The target is the acyl-CoA:acyl-CoA alkyltransferase of Shewanella oneidensis.

Target sequence: MKYSRVFINSLAYELAPVVVSSSELESRLAPLYQKFRIPMGQLAALTGITERRWWPKGHQLSDGAINAAHKAIAETGIDVAELGAVVYTGVCRDQHEPATACRIAAALGVSKDTAIYDISNACLGVLSGILDIANRIELGQIKAGMVVSCESARDIVDVTIDNMLADPTMQNFAQSLATLTGGSGAVAVILTDGSLPLTNVRKHQLLGASHLSAPQHHQLCQWGLQEVGHNIYREFMRTDAVTLLKEGVELAKHTWEHFLAQRNWLVEQVDKVICHQVGASNRKQVLSALNIPPEKEFPTYQLLGNMGTVSLPVTAAMAHDQGFLRPGDQVSFLGIGSGLNCMMLGIKW

Starting minibinder sequence: SEEERAEIAAELRERSGEDPGFFEKLAAAVGPDSTEDEVRERARELGVDLDTDEDVDLVKYVAFAYRFRSGRDNPEEYLLEYLR

Computed backbone of the complex, before any changes:
Amino acid sequence: MKYSRVFINSLAYELAPVVVSSSELESRLAPLYQKFRIPMGQLAALTGITERRWWPKGHQLSDGAINAAHKAIAETGIDVAELGAVVYTGVCRDQHEPATACRIAAALGVSKDTAIYDISNACLGVLSGILDIANRIELGQIKAGMVVSCESARDIVDVTIDNMLADPTMQNFAQSLATLTGGSGAVAVILTDGSLPLTNVRKHQLLGASHLSAPQHHQLCQWGLQEVGHNIYREFMRTDAVTLLKEGVELAKHTWEHFLAQRNWLVEQVDKVICHQVGASNRKQVLSALNIPPEKEFPTYQLLGNMGTVSLPVTAAMAHDQGFLRPGDQVSFLGIGSGLNCMMLGIKW
Amino acid sequence: SEEERAEIAAELRERSGEDPGFFEKLAAAVGPDSTEDEVRERARELGVDLDTDEDVDLVKYVAFAYRFRSGRDNPEEYLLEYLR
Repeated sequence: MKYSRVFINSLAYELAPVVVSSSELESRLAPLYQKFRIPMGQLAALTGITERRWWPKGHQLSDGAINAAHKAIAETGIDVAELGAVVYTGVCRDQHEPATACRIAAALGVSKDTAIYDISNACLGVLSGILDIANRIELGQIKAGMVVSCESARDIVDVTIDNMLADPTMQNFAQSLATLTGGSGAVAVILTDGSLPLTNVRKHQLLGASHLSAPQHHQLCQWGLQEVGHNIYREFMRTDAVTLLKEGVELAKHTWEHFLAQRNWLVEQVDKVICHQVGASNRKQVLSALNIPPEKEFPTYQLLGNMGTVSLPVTAAMAHDQGFLRPGDQVSFLGIGSGLNCMMLGIKW
Repeated sequence: SEEERAEIAAELRERSGEDPGFFEKLAAAVGPDSTEDEVRERARELGVDLDTDEDVDLVKYVAFAYRFRSGRDNPEEYLLEYLR
């Protein structure tokens, strides 16, 4: 996919305020750790994640997304009436129906002409929303759009810990470890065709994107509902983290080759990369397989965990704010999500 | 028991000293879904006899931790510390 007139004008974010350490989660797992003789400190040692963040109890996902959207609007000075689309994306959502985007759009006061809907694509939701809006802009259908998301880990982590204690097997431990890395945050991304009068100077040009899929691996990471009694349902999440990493790296390697060919780039011509944030093993294996020096990547998983679809855009925003991403950089967003799907964006920063 | 764990942990450490590839072979042979009989068989093929269900659990954790850290750090150093 190639783009000629699509710009990212804002990457606004909100970090969840409650810091939760790996040590705190492990203290809740003490009986299981005693059974397997696992020393304390293993969650951080295995994942490279010492902290993550959670929203306060009772926090509504659309509230986090609304707050990030307000920051994006304030940063750009965009007239809300210019938004041709508002797309919510995330693993987490307020309810089955209506779309979570609807409450957000109402809070923003969008035009009645604004398209309002959700996209579900696991950790690739925000990148998918970016490309959806980018396509509408490239076709001349709209001049601006917003992707908004909020992810929350508290409830699924709490349930997973309860399930681990109720069934203290190595199989359940192995399938649950990735869930314990879960973090929370919100993001809002504004894209335009560059024609609108904005008050900020942020104007990152989307150049193109590439994607590959491996749907045969759809069972490697699942988050859903499981019936545990007559009309009684409980959330579950199970992840084959070792196989997911292996197959994810293979898919990413092929997607990277395809991406570089479509951009007509040598790997050395990529100045910076922003990856999905999963953990230390994932980072090392992905960068090695793609032949990317670690100094070209900006990690945030150590203190934020895996924030689902908001990890990559939040990391990009932080990297920009800290001067890692500089004007003129050839930047790649390297996204991978359960399915498996892999999506890579080329951006002139 | 503590004594039984200490015995199997010492045996695993000794095997790793005799065969630098021991933990890698163990991790390749044993998964979290392996049955007790499969784990005992694979361990026996690598020169280790497992006496208890706790020995089986310990070996499954060792195999898992090796695979999880592989390609990142020195997983053998971590495992030797865990087995101490």

Every structure here is a model, and whether a mutation strengthens, weakens or maintains binding is decided by computation rather than measurement.

Q: What happens when the binder's Asp57, in helix 4, is mutated to Lys?

A: The candidate comes out behind in the prediction. Asp57 rests against the target's Phe36, whereas with Lys the complex cannot be modelled reliably. The target has Lys35 and Arg37 on either side of Phe36, so an added positive charge may be unwelcome. The starting design remains the parent sequence.

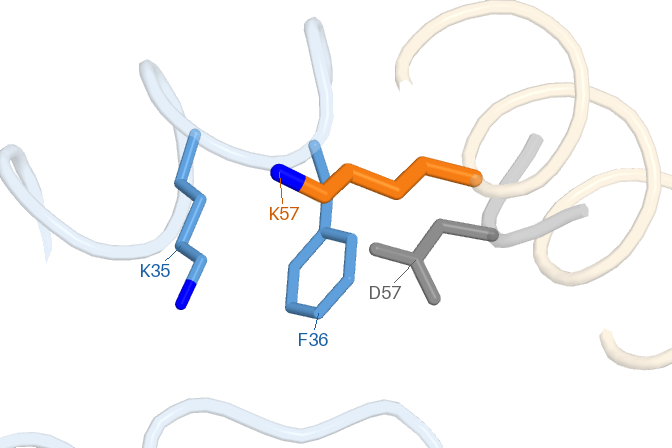
Asp57 to Lys beside the target's Lys35 and Phe36, with the old side chain gray, the new one orange and target residues blue. These views use one predicted model apiece and draw its polar contacts as dashes; the description keeps to bonds found in a majority of the models.

Q: How does Tyr61 to Leu, one turn along the same helix, fare?

A: It underperforms in silico and is dropped. The tyrosine lies against the target's Ile38, Met170 and Phe173, while the leucine candidate yields no trustworthy binding arrangement. Leucine is hydrophobic too, but probably lacks the reach and flat face to span this patch.

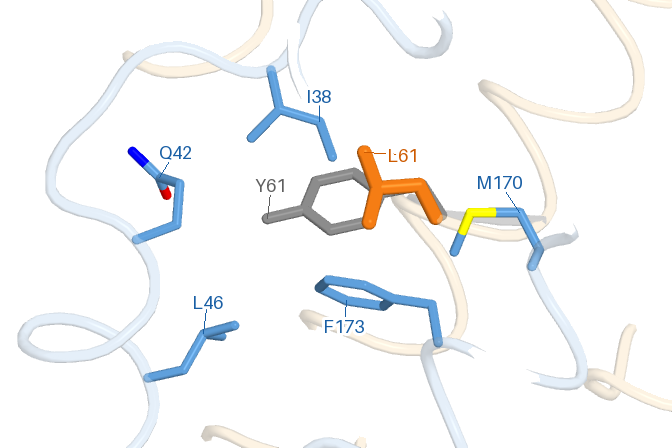
Tyr61 to Leu among the target's Ile38, Gln42, Leu46, Met170 and Phe173.

Q: What about Ser70 to Leu, toward the end of helix 4?

A: Predicted binding is about the same, so the parent sequence stays. Both residues hydrogen-bond to the target's Gln285 through their backbone, which may be why the side chain matters little. Elsewhere, the binder's Pro32 gains a backbone hydrogen bond with the target's Gln171, to no evident benefit.

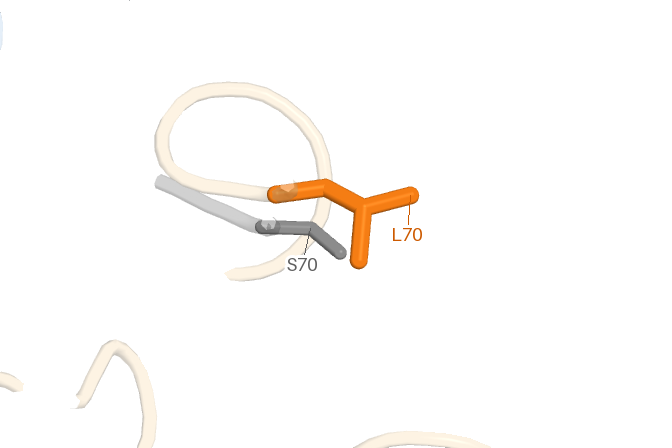
Ser70 to Leu, with no target residue near enough to appear.

Q: In helix 1, what does Arg5 to Trp do?

A: It makes no real difference to the prediction and is not kept. Arg5 touches the target's Arg37, bringing like charges together. Tryptophan keeps the contact without the charge, which suggests that the repulsion costs little.

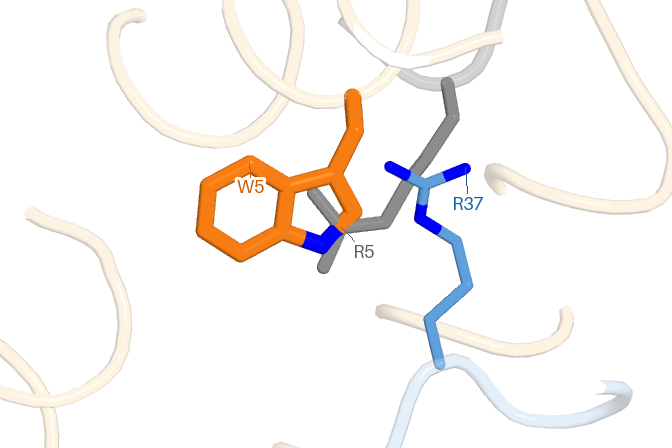
Arg5 to Trp next to the target's Arg37.

Q: And Arg72 to Asn, in the loop after helix 4?

A: The candidate draws level in silico, and Arg72 stays. The arginine hydrogen-bonds to the backbone of the target's Ala45 and Leu46 and leans on Ala280 and Ser281. The shorter asparagine retains only the latter contacts, so those hydrogen bonds appear dispensable.

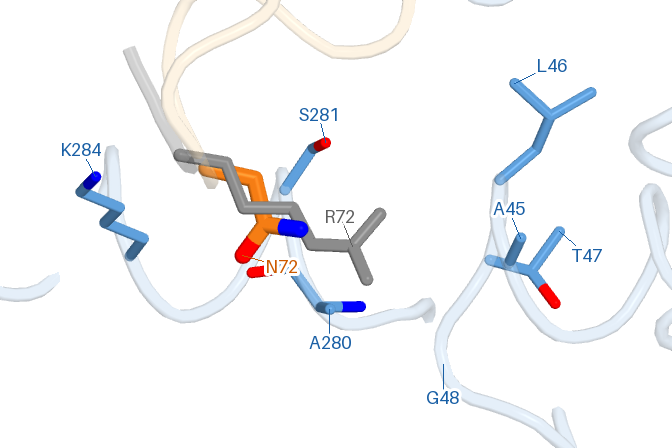
Arg72 to Asn near the target's Ala45, Leu46, Ala280 and Ser281.

Q: Back in helix 4, what follows from Phe68 to Ser?

A: There is neither a predicted gain nor a loss, and the parent sequence is unchanged. Serine gives up the ring's contacts with the target's Leu46, Thr47 and Leu177 but preserves the backbone hydrogen bond to Ser281. The binder's Phe64 newly touches the target's Met170, which might compensate, though the contacts do not fully explain such tolerance.

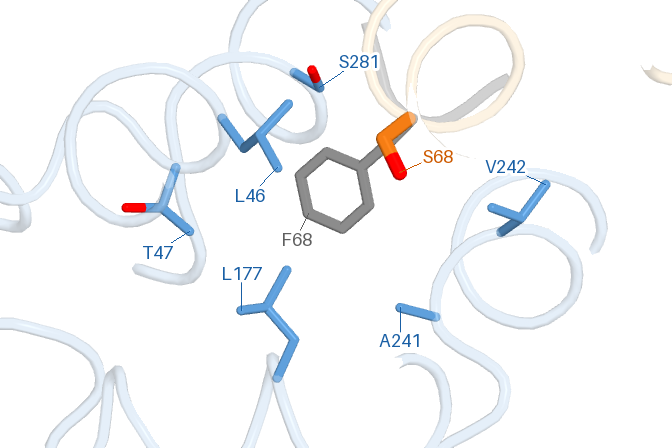
Phe68 to Ser near the target's Leu46, Thr47, Leu177 and Ser281.

Q: What if the neighboring Arg69 becomes Gln?

A: The prediction holds steady, and the mutation is set aside. Glutamine still touches the target's Leu46 but loses the arginine's hydrogen bond to the Ala45 backbone. The binder's Arg72 also lets go of Ala45 and Ala280, and its Tyr78 sits less snugly against Gln42, while its Phe64 reaches Met170. This edge of the interface seems able to rearrange cheaply.

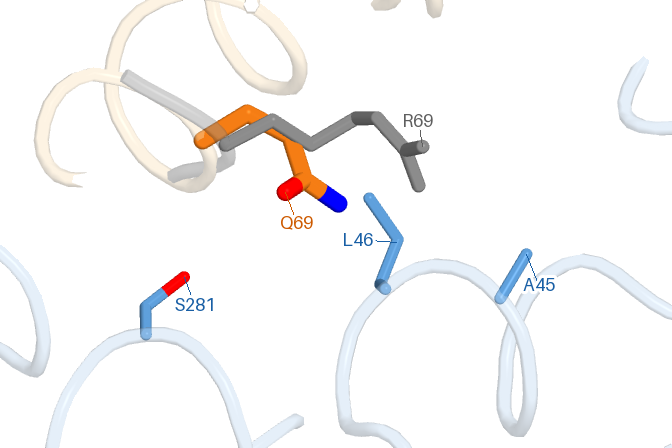
Arg69 to Gln beside the target's Ala45, Leu46 and Ser281.

Q: What does Glu81 to Arg, in helix 5, bring?

A: It brings a predicted gain and becomes the parent sequence. Neither residue makes lasting contact with the target. The backbone hydrogen bond between the binder's Pro32 and the target's Gln171 appears, but it also appeared with Ser70 to Leu, without benefit. The contacts therefore leave the gain unexplained.

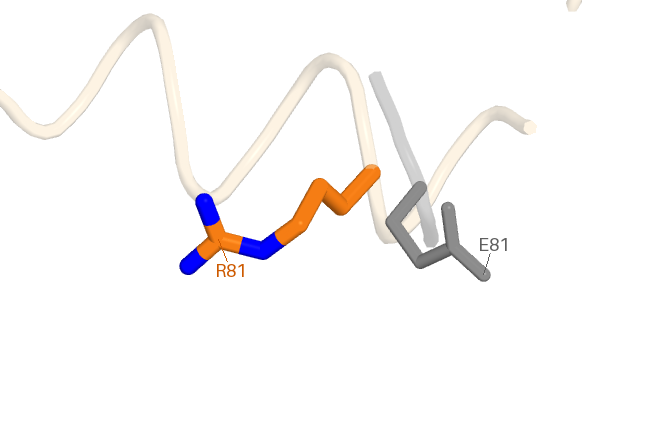
Glu81 to Arg, with no target residue within drawing distance.

Q: With Arg81 in place, how does the loop mutation Pro32 to Ile compare?

A: It is predicted to destabilize the complex and is discarded. Isoleucine keeps the proline's contacts with the target's Met170 and Ala174 and touches Gln171, but the backbone hydrogen bond to Gln171 disappears. The binder's Asp33 also leaves Gln171, and its Lys60 leaves Met170. Proline restricts backbone rotation and may hold this loop in a shape that fits.

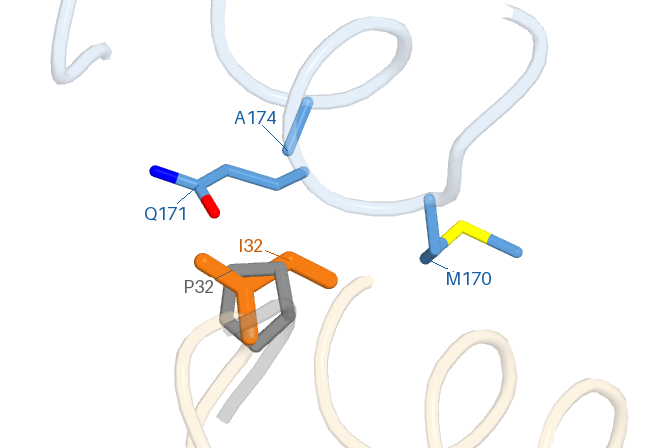
Pro32 to Ile facing the target's Met170, Gln171 and Ala174.

Q: What is the effect of Tyr82 to Leu in helix 5?

A: The candidate comes out far ahead in the prediction and is the new parent sequence. Tyr82 hydrogen-bonds to the backbone of the target's Arg37 and lies against Pro39, and leucine keeps only the Pro39 contact. Meanwhile the binder's Tyr61 settles against the target's Gln42, and its Tyr78 against Ala45. A smaller nonpolar side chain plausibly lets the neighbors sit closer, outweighing the lost hydrogen bond.

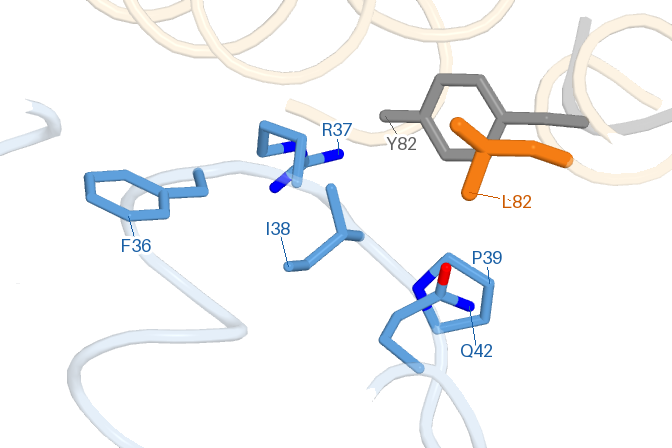
Tyr82 to Leu beside the target's Arg37, Ile38, Pro39 and Gln42.

Q: On this background, what does Arg69 to Tyr do?

A: Predicted binding is essentially unchanged, so Arg69 remains. The hydrogen bond to the target's Ala45 backbone goes, and the ring only grazes Ala45, Leu46 and Ser281. As with glutamine, the arginine's hydrogen bond appears to contribute little.

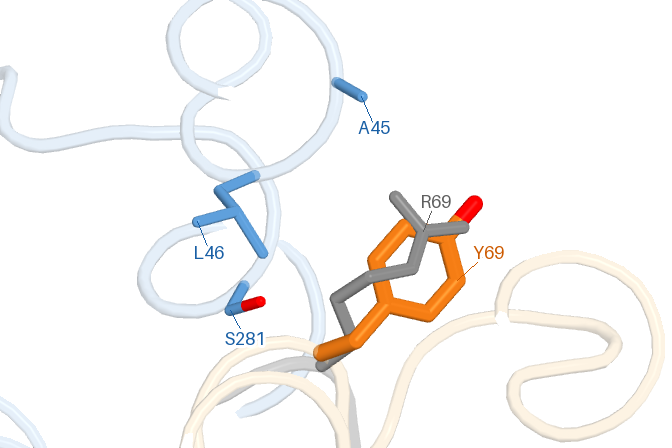
Arg69 to Tyr near the target's Ala45, Leu46 and Ser281.

Q: How about Tyr66 to Trp, also in helix 4?

A: The result is a large predicted loss, and the mutation is dropped. Neither ring has a persistent contact with the target, yet the interface shifts. The binder's Tyr61 loses the target's Leu46, Phe64 loses Met170, and Arg72 loses its hydrogen bond to Ala45. Arg72 instead meets the target's like-charged Lys284, and the binder's Ser70 presses against Gln285. The bulkier ring may disturb the binder's own packing and so displace helix 4.

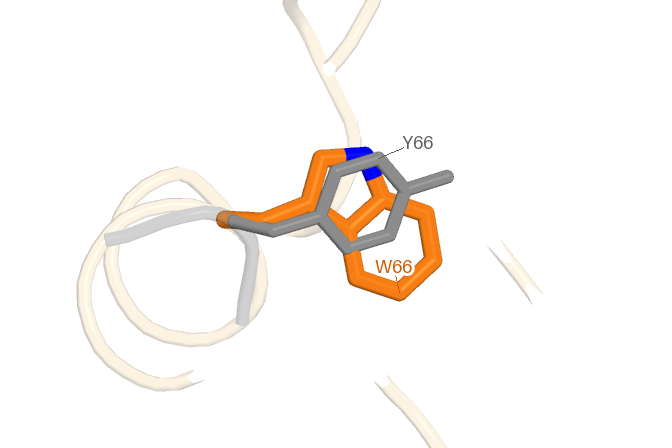
Tyr66 to Trp, with no target residue close enough to show.

Q: Returning to the loop, what comes of Pro32 to Phe?

A: This candidate falls behind the parent sequence in silico and is not kept. The ring touches the target's Met170, Gln171 and Ala174, but the backbone hydrogen bond to Gln171 is lost. The binder's Asp33 parts from Gln171, and its Phe68 from the target's Thr47. More hydrophobic surface apparently cannot replace the proline's geometry.

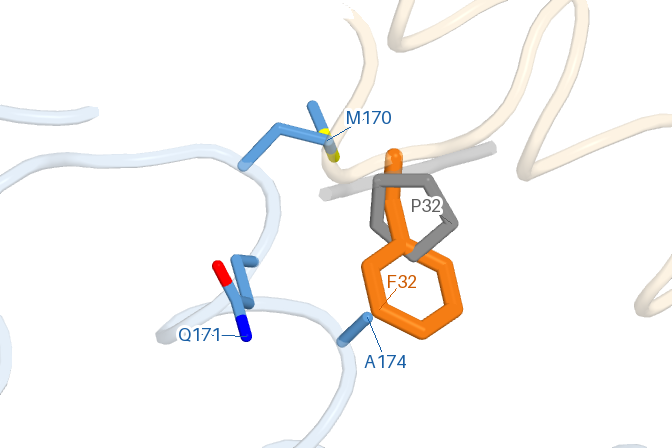
Pro32 to Phe against the target's Met170, Gln171 and Ala174.

Q: Where does Tyr61 to Val leave the design?

A: It leaves it behind in the prediction, so Tyr61 stays. In the parent sequence, the tyrosine touches the target's Ile38, Gln42, Leu46, Met170 and Phe173 and hydrogen-bonds to Gln42. Valine keeps Ile38 and Met170 and adds Phe36 but loses the rest, although the binder's Leu82 now meets Gln42. Together with the leucine result, this suggests that the site needs a long aromatic side chain.

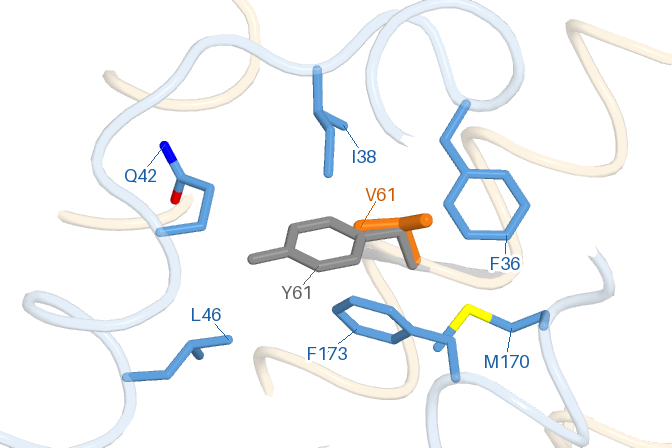
Tyr61 to Val among the target's Phe36, Ile38, Gln42, Leu46, Met170 and Phe173.

Q: What happens with the loop mutation Arg72 to Leu?

A: It performs on a par with the parent sequence in silico and is not adopted. Leucine cannot hydrogen-bond to the backbone of the target's Ala45 and Leu46, but it stays against Ala280 and Ser281 and adds Lys284. Like asparagine, it suggests that neither the charge nor those bonds are required.

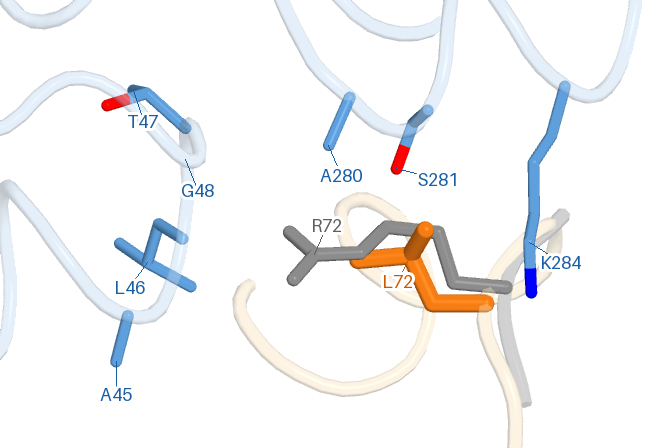
Arg72 to Leu near the target's Ala45, Leu46, Ala280, Ser281 and Lys284.

Q: And what of Pro32 to Leu?

A: It is predicted to destabilize the complex severely and is discarded. Leucine touches the target's Met170, Gln171 and Ala174, but the backbone hydrogen bond to Gln171 again vanishes. The binder's Asp33 loses Gln171, Phe64 loses Met170 and Phe68 loses Thr47, while its Arg72 picks up Lys284. A change in loop shape may be spreading to helix 4, though the contacts do not clearly show why leucine is the costliest replacement.

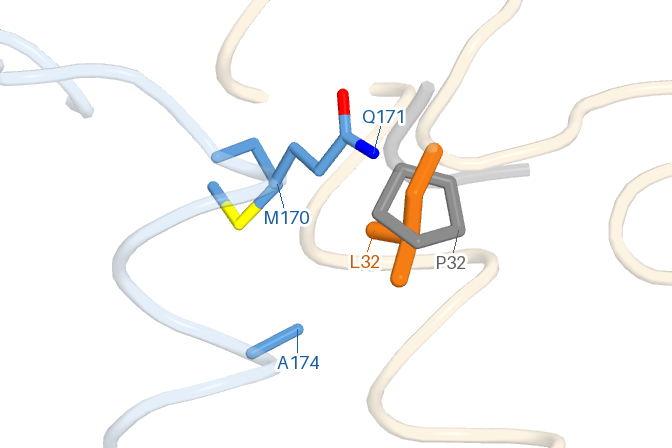
Pro32 to Leu beside the target's Met170, Gln171 and Ala174.

Q: What does Asp55 to Met do, in the loop before helix 4?

A: It outperforms the parent sequence in silico and is kept. The aspartate has no regular partner on the target, whereas methionine lies against the target's Arg37. Arginine has a hydrocarbon stem beneath its charged tip, and a long, flexible nonpolar side chain is plausibly well suited to cover it.

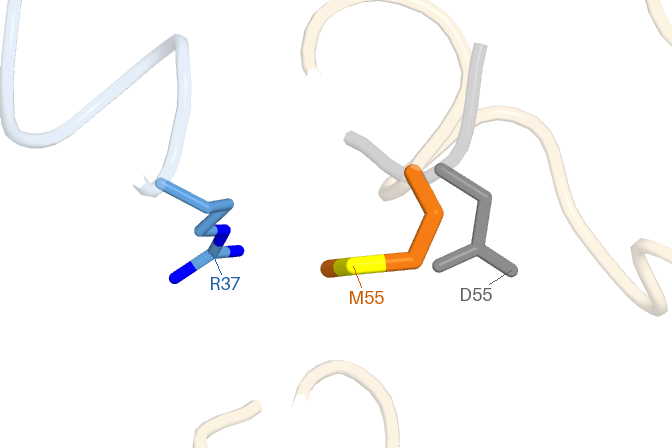
Asp55 to Met next to the target's Arg37.

The best design overall carries Glu81 to Arg, Tyr82 to Leu and Asp55 to Met. It comes out far ahead of the starting design in the prediction, with a confidently modelled interface.

Final sequence: SEEERAEIAAELRERSGEDPGFFEKLAAAVGPDSTEDEVRERARELGVDLDTDEMVDLVKYVAFAYRFRSGRDNPEEYLLRLLR

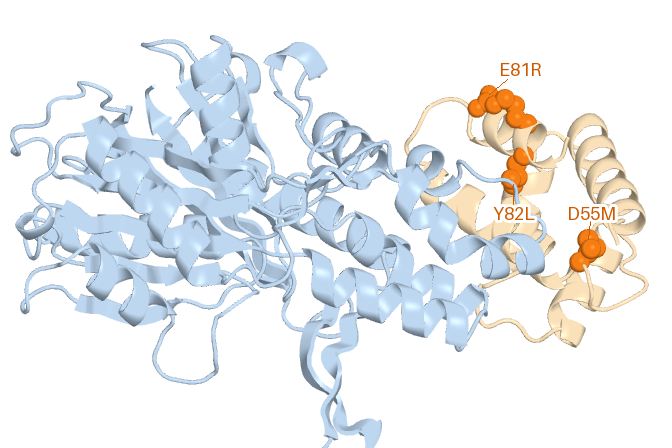
The whole final complex, with the target pale blue, the binder pale orange and the side chains that differ from the start as orange spheres.

For this target, the predictions favor a binder centered on helix 4, with Tyr61 spanning the target's Ile38, Gln42, Leu46, Met170 and Phe173. The binder's Phe64, never mutated here, covers the adjoining hydrophobic surface through to Leu177. They also favor proline at binder position 32 against the target's Met170, Gln171 and Ala174, a compact leucine at 82 against Ile38 and Pro39, and methionine at 55 along Arg37. Arginine is preferred to glutamate at 81, for reasons that remain unclear.

Acidic side chains appear to suit the target's basic rim: in the final model, the binder's Glu54, Asp57 and Asp73 form salt bridges with Arg37, Lys35 and Lys284, respectively. Binder positions 5, 68, 69, 70 and 72 tolerate the individual replacements tried. The predictions disfavor lysine at 57, smaller aliphatic side chains at 61, hydrophobic substitutes for Pro32, and tryptophan at 66, even though that position makes no lasting contact with the target.